# Mutating a minibinder against the kinase pkn1

The target is serine/threonine-protein kinase pkn1 from Cyanophyceae.

Target sequence: MGRYPVTQAQYQAIMGKNPANFPGDKRPVETVSWDEAVEFCTKLSQKTGKTYRLPSEAEWEYACRARTTTPFYFGETITTELVNYDGSFPYASAPKGERVGETTDVGKFPPNSFGLYDMHGNIWEWCQDTYKDNYEKVPTDGRAYESGNNNHYRLLRGGSWFNVARYCRSAVRNSRPRAYRYSHVGFRVVAVA

Starting binder sequence: SAKEKLEELEKELDELEEAIEKDPKSKKAKKKLKKLKKKYDKYSKYIDPDDERFQEFLGRFIVAIYLVPNGPGMIFFDLDDEYKRALG

The predicted pose of the binder on its target:
């Protein structure tokens, strides 16, 4: 699992363009489709000789929680000092906080116990999985669920700068059409051994 | 009721997590995962997918689905280190 979301500098180096709505070499790339995120992984794999892909939902949640069972790897809530999110509507006992209203540089906020950054907030992250509202057909080997019939919608995890705290919980699942691009949606990669 | 079904799922997940903590690749952990998955497939259709308690159960469950076949050996890396060598 990559410690950070893919940055705009990294995306530019591999894809030859920067689609981001909030410019900055160390900011996460966003305004990328699921298909473009997969293309990035394919090109990165070709260039490095290693296999990179989007995480499965299982891989993403394991990495995010870093052995915690709380809603956030910080505990029962978050504050705008810990996560880039919309602090105007707090979760649980958290105080109201400011809304940054845009992405921040990757790694600005503290990491989880695995040394992973920005898994809560900043940008939603594409996963390999096709969206399903339950886990009925999810593989029990931790690989991504992929369906030929529902292949249009792909999973998002983690929440973003746009969302209030409750959407940034480790357990929250979202989805968008694979071809769509949003200024609050990017990705990170996993390496296959 | 949906509440009672969720409580049963949570209880079985607690037992599975205990087995994983001891050894995620054990025959016991594999059996408990399979049993929980079967009960989940039976019960999940009666539980509101937007219920926050159910969402927290699902998160813990998907972690168990990762850990049982794979163990705790996920590798973490800085992507700059990976492609800079390939570029240079």

All structures and binding outcomes here are model predictions, and experiments might show otherwise.

## Mutant 1

Is E52→L + I62→T + E82→I + R85→A worth synthesizing for tighter binding?

Result: No, it is predicted to bind far worse, so the starting design remains the parent. Binder I62, in helix 3, rests against target E57, A58, E61 and Y135, while the smaller, polar threonine finds no steady partner. In helix 4, I82 cannot keep glutamate's salt bridge to target K50 or hydrogen bond to target Y52. The pose shifts, and no single mutation can be blamed.

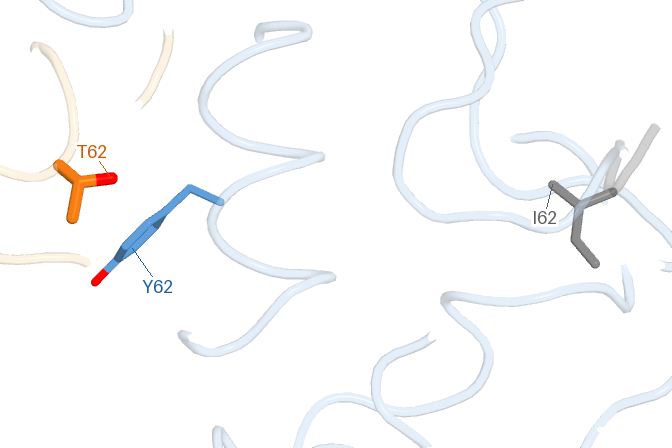
I62→T near target Y62, with the old binder overlaid on the new pose, the old side chain gray, the new one orange and target residues blue. The close-ups each come from a single predicted structure, whose polar contacts are dashed; the description keeps to bonds found in a majority of the models.

## Mutant 2

Briefly, what does L58→Y do to binding?

Result: It impairs predicted binding and is dropped. Either side chain at this helix 3 position touches target Y135. The larger ring may disturb its surroundings: binder Y40 loses its hydrogen bond to that residue's backbone, and binder E56 its salt bridge to target R65.

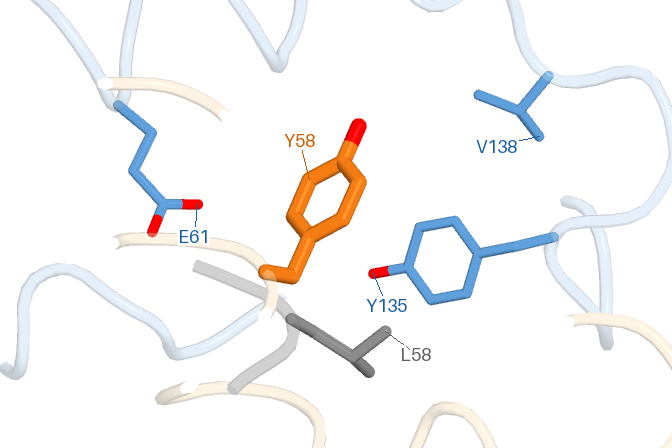
L58→Y with target E61, Y135 and V138.

## Mutant 3

Could K34→E + Y40→H + L58→Y + L87→F weaken the interaction?

Result: Unlikely; it is predicted to strengthen it, and this becomes the parent. Binder Y58 now reaches target R173 as well as Y135. In helix 2, H40 stays against target Y135 without the backbone hydrogen bond, and E34 grazes target T140. F87 makes firmer contact with target K47 than leucine does. Since L58→Y alone is unfavorable, its effect seems to depend on the accompanying mutations.

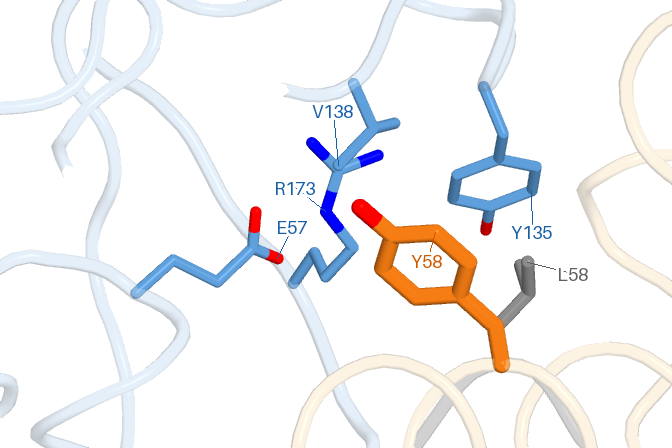
L58→Y with target E57, Y135, V138 and R173.

## Mutant 4

What is the verdict on K37→R + L79→N + Y83→W: tighter, looser or the same?

Result: Much looser by prediction, so the parent stays. The mutant yields no reliable placement, leaving its contacts unknown. In the parent, binder L79 nestles among target Q10, F40, L44 and V189. Polar asparagine may suit that largely hydrophobic patch poorly, though the other mutations could also be responsible.

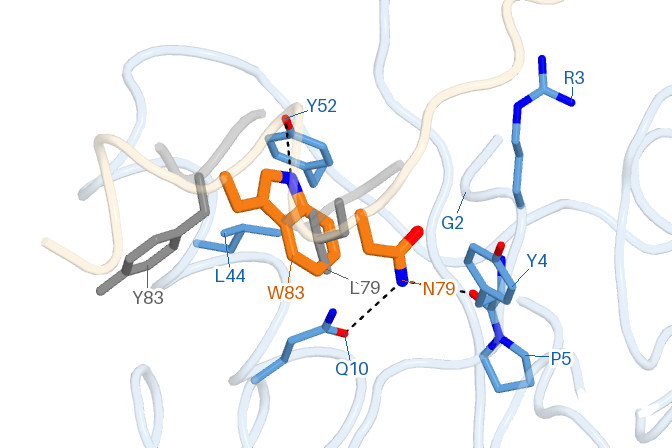
Y83→W and L79→N with target residues including Q10, L44 and Y52.

## Mutant 5

Can you tell me whether E34→K + E52→K + L67→M + F76→S improves or worsens binding?

Result: It greatly worsens modelled binding and is discarded. The binder's loop residue F76 covers target M1, R3, F114 and L116, whereas serine offers only a hydrogen bond to the F114 backbone. Reversing the charge at binder 52 removes a salt bridge to target R166, and M67 loses leucine's contact with target Y62. Any of these could contribute.

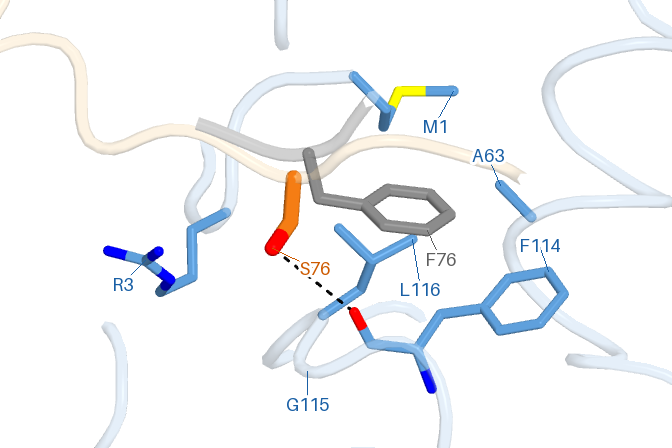
F76→S with target residues including M1, R3, F114 and L116.

## Mutant 6

E56→D + Y58→F + L79→F: keep or toss?

Result: Toss; predicted binding worsens. The binder's shorter D56 still pairs with target R169 but not R65. F58 loses tyrosine's contacts with target Y135 and R173, and F79 no longer touches target V189. The whole pose moves, making the individual effects hard to separate.

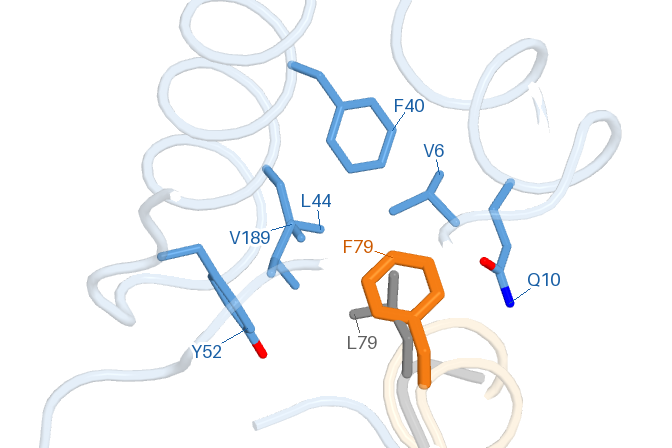
L79→F with target residues including Q10, F40, L44 and V189.

## Mutant 7

Is P72→M worth making if I want tighter binding?

Result: No, binding is expected to be far weaker, and the parent stands. The backbone of binder P72, in the loop after helix 3, hydrogen-bonds to target Y62. Methionine loses that bond and lies against target R67 instead. Proline's rigidity may help shape the loop, but the contacts alone do not explain so large a drop.

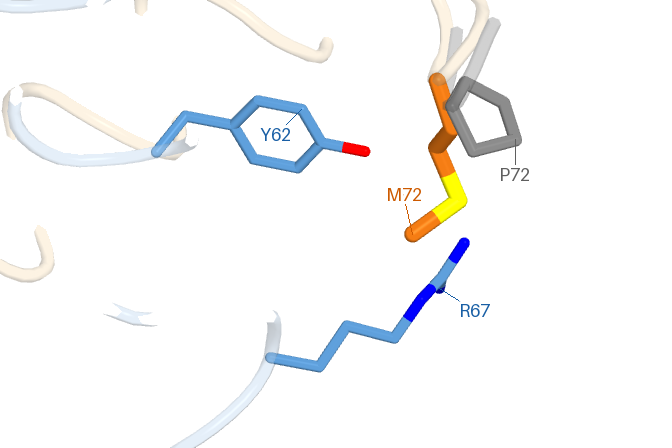
P72→M with target Y62 and R67.

## Mutant 8

In brief, how does P69→N + I75→M + Y83→F affect binding?

Result: It improves computed binding and becomes the parent. Binder F83, lacking tyrosine's hydroxyl, touches target Q10 and L44 as well as I14, plausibly a better fit to this hydrophobic patch. N69 adds a hydrogen bond to the target's T140 backbone, while M75 keeps the backbone pairing with target M1. The gain belongs to the combination.

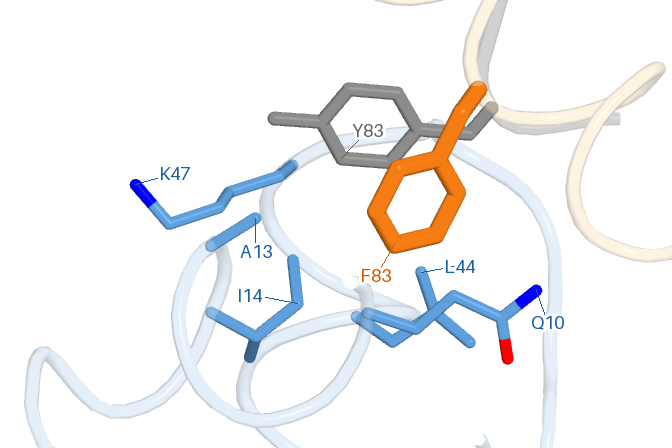
Y83→F with target Q10, A13, I14, L44 and K47.

## Mutant 9

Could D80→L weaken the interaction with the target?

Result: Unlikely; predicted binding stays similar, and the parent is retained. Binder D80, in helix 4, hydrogen-bonds to target Q10, which leucine only brushes. That bond appears dispensable, perhaps because water can replace it.

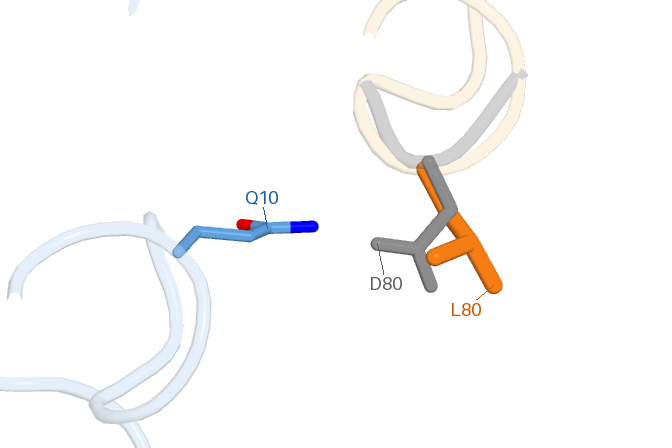
D80→L with target Q10.

## Mutant 10

Does E56→N make binding tighter, looser or the same?

Result: Tighter in the model, making this the parent. In binder helix 3, glutamate's salt bridge to target R65 gives way to hydrogen bonds from asparagine to R65 and the target's T69 backbone. An amide can both donate and accept hydrogen bonds, which may suit this site better than a charge. Binder Y58 also gains a hydrogen bond to the target's K137 backbone.

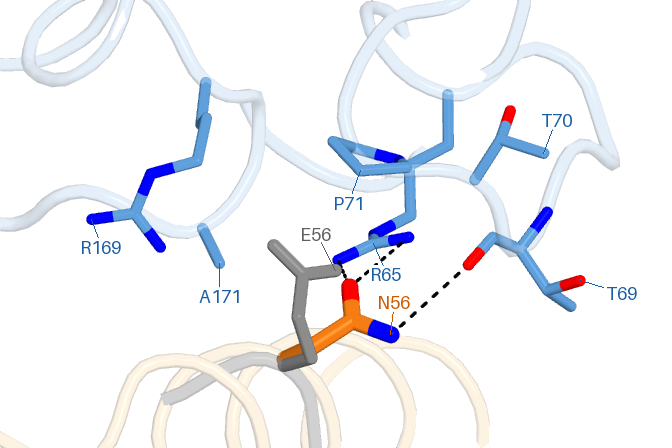
E56→N with target residues including R65, T69 and R169.

## Mutant 11

Does P72→R improve or worsen binding?

Result: Neither; the prediction is about neutral, so proline stays. Arginine loses the backbone bond to target Y62 and sits near the like-charged target R67, but binder E21 gains a salt bridge to R67, possibly compensating. Methionine loses the same bond and fares far worse, so neither that bond nor proline's rigidity seems essential.

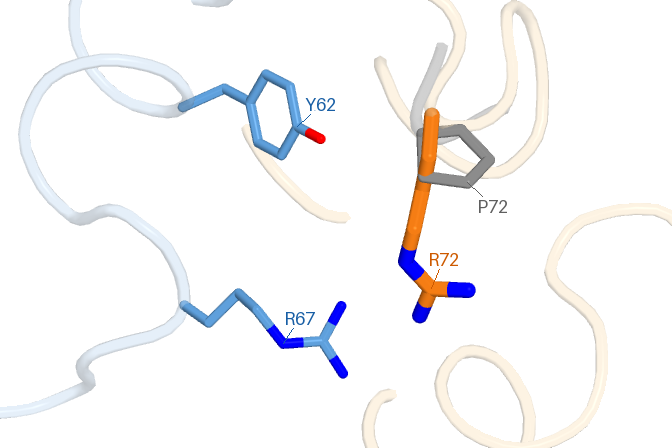
P72→R with target Y62 and R67.

## Mutant 12

Should I keep or toss N69→D?

Result: Either, as predicted binding hardly changes; the parent keeps asparagine. Aspartate still touches target D141, now placing negative charges together, and binder N70 loses its hydrogen bond to the D141 backbone. The contacts do not show why this is tolerated.

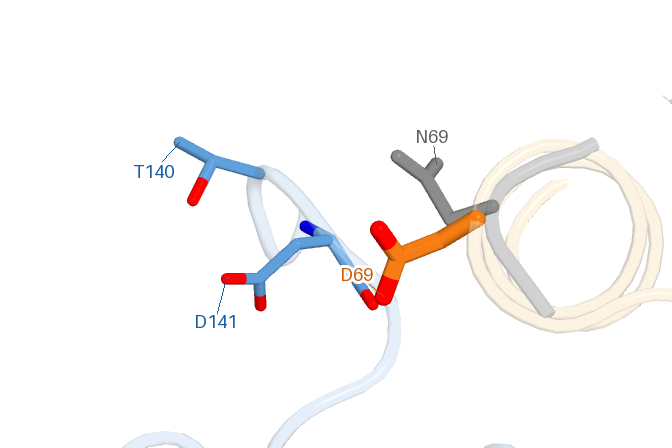
N69→D with target T140 and D141.

## Mutant 13

Is Q55→D + F61→P + F77→W + R85→D worth synthesizing for tighter binding?

Result: No, the model expects far weaker binding, and it is dropped. Binder P61 loses phenylalanine's contact with target V138 and may kink helix 3. D55 gives up a hydrogen bond to target R169 for one to Y135, and D85 loses one to the target's T48 backbone. W77 keeps most of phenylalanine's contacts, but not target V189. The pose shifts, and the cause is not isolated.

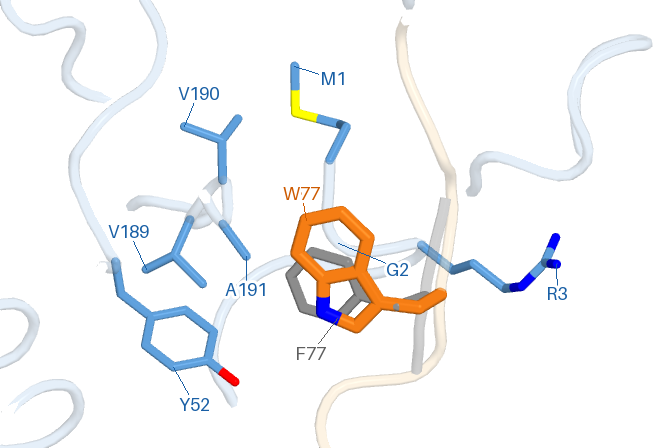
F77→W with target residues including M1, R3, Y52 and V189.

## Mutant 14

Briefly, what about Y58→V and binding?

Result: Little predicted effect, so tyrosine stays. Valine keeps contact with target Y135 but loses V138, R173 and the K137 backbone bond. Binder I62, I65 and Y66 pick up contacts, which may offset the loss.

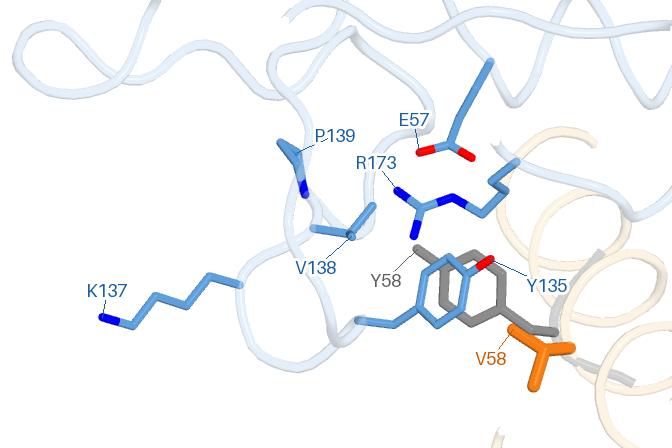
Y58→V with target residues including Y135, K137, V138 and R173.

## Mutant 15

Could E52→Q weaken the interaction?

Result: Unlikely; modelled binding is similar, and the parent is unchanged. Glutamine preserves the hydrogen bond to target Y91 and the contact with target R169. The lost salt bridge to target R166 apparently matters little.

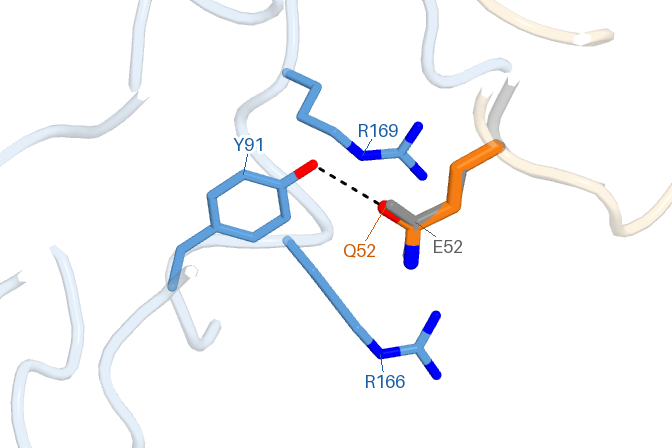
E52→Q with target Y91, R166 and R169.

## Mutant 16

What is the verdict on I62→V: tighter, looser or the same?

Result: About the same by prediction, so isoleucine remains. Valine, one carbon smaller, still meets target A58 and P139 but loses E57. Keeping a branched hydrophobic side chain seems sufficient.

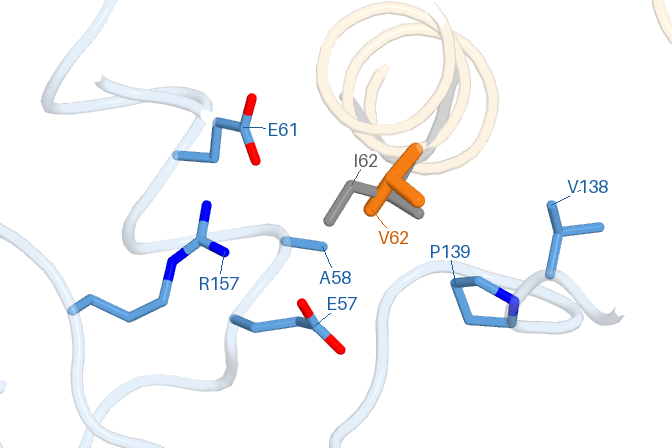
I62→V with target residues including E57, A58 and P139.

## What does this target want from a binder?

The best design is mutant 10, predicted to bind far better than the start, with a confidently modelled interface. It carries K34→E + Y40→H + E56→N + L58→Y + P69→N + I75→M + Y83→F + L87→F.

Final binder sequence: SAKEKLEELEKELDELEEAIEKDPKSKKAKKKLEKLKKKHDKYSKYIDPDDERFQNFYGRFIVAIYLVNNGPGMMFFDLDDEFKRAFG

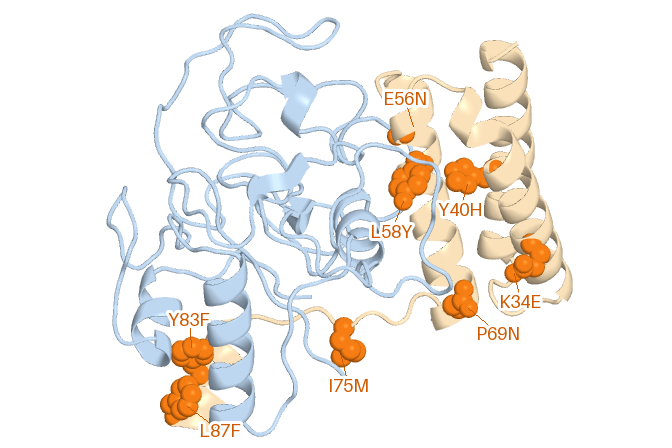
The final complex, with the target pale blue, the binder pale orange and side chains that differ from the start as orange spheres.

The predictions favor a hydrophobic helix 3 face, with binder F61 against target V138, isoleucine or valine at 62, and V63, Y66 and L67 around target Y62. Binder position 58 accepts tyrosine or valine beside target Y135, though tyrosine's effect depends on context. Near the target's arginines, binder 56 does better with asparagine than glutamate, and 52 takes glutamate or glutamine.

In the binder's loop, the favored design pairs the backbone of 75 and 77 with target M1 and R3, and has phenylalanines at 76 and 77. Helix 4 sets L79, F83 and F87 against the target surface around I14, L44 and K47, while E82 pairs with target K50. Binder positions 69 and 80 tolerate the single substitutions tried.

The clearest thing to avoid is methionine at binder 72. The predictions also argue against polar residues at 62, 76 or 79, lysine at 52 and proline at 61, although these appear only in combined mutants.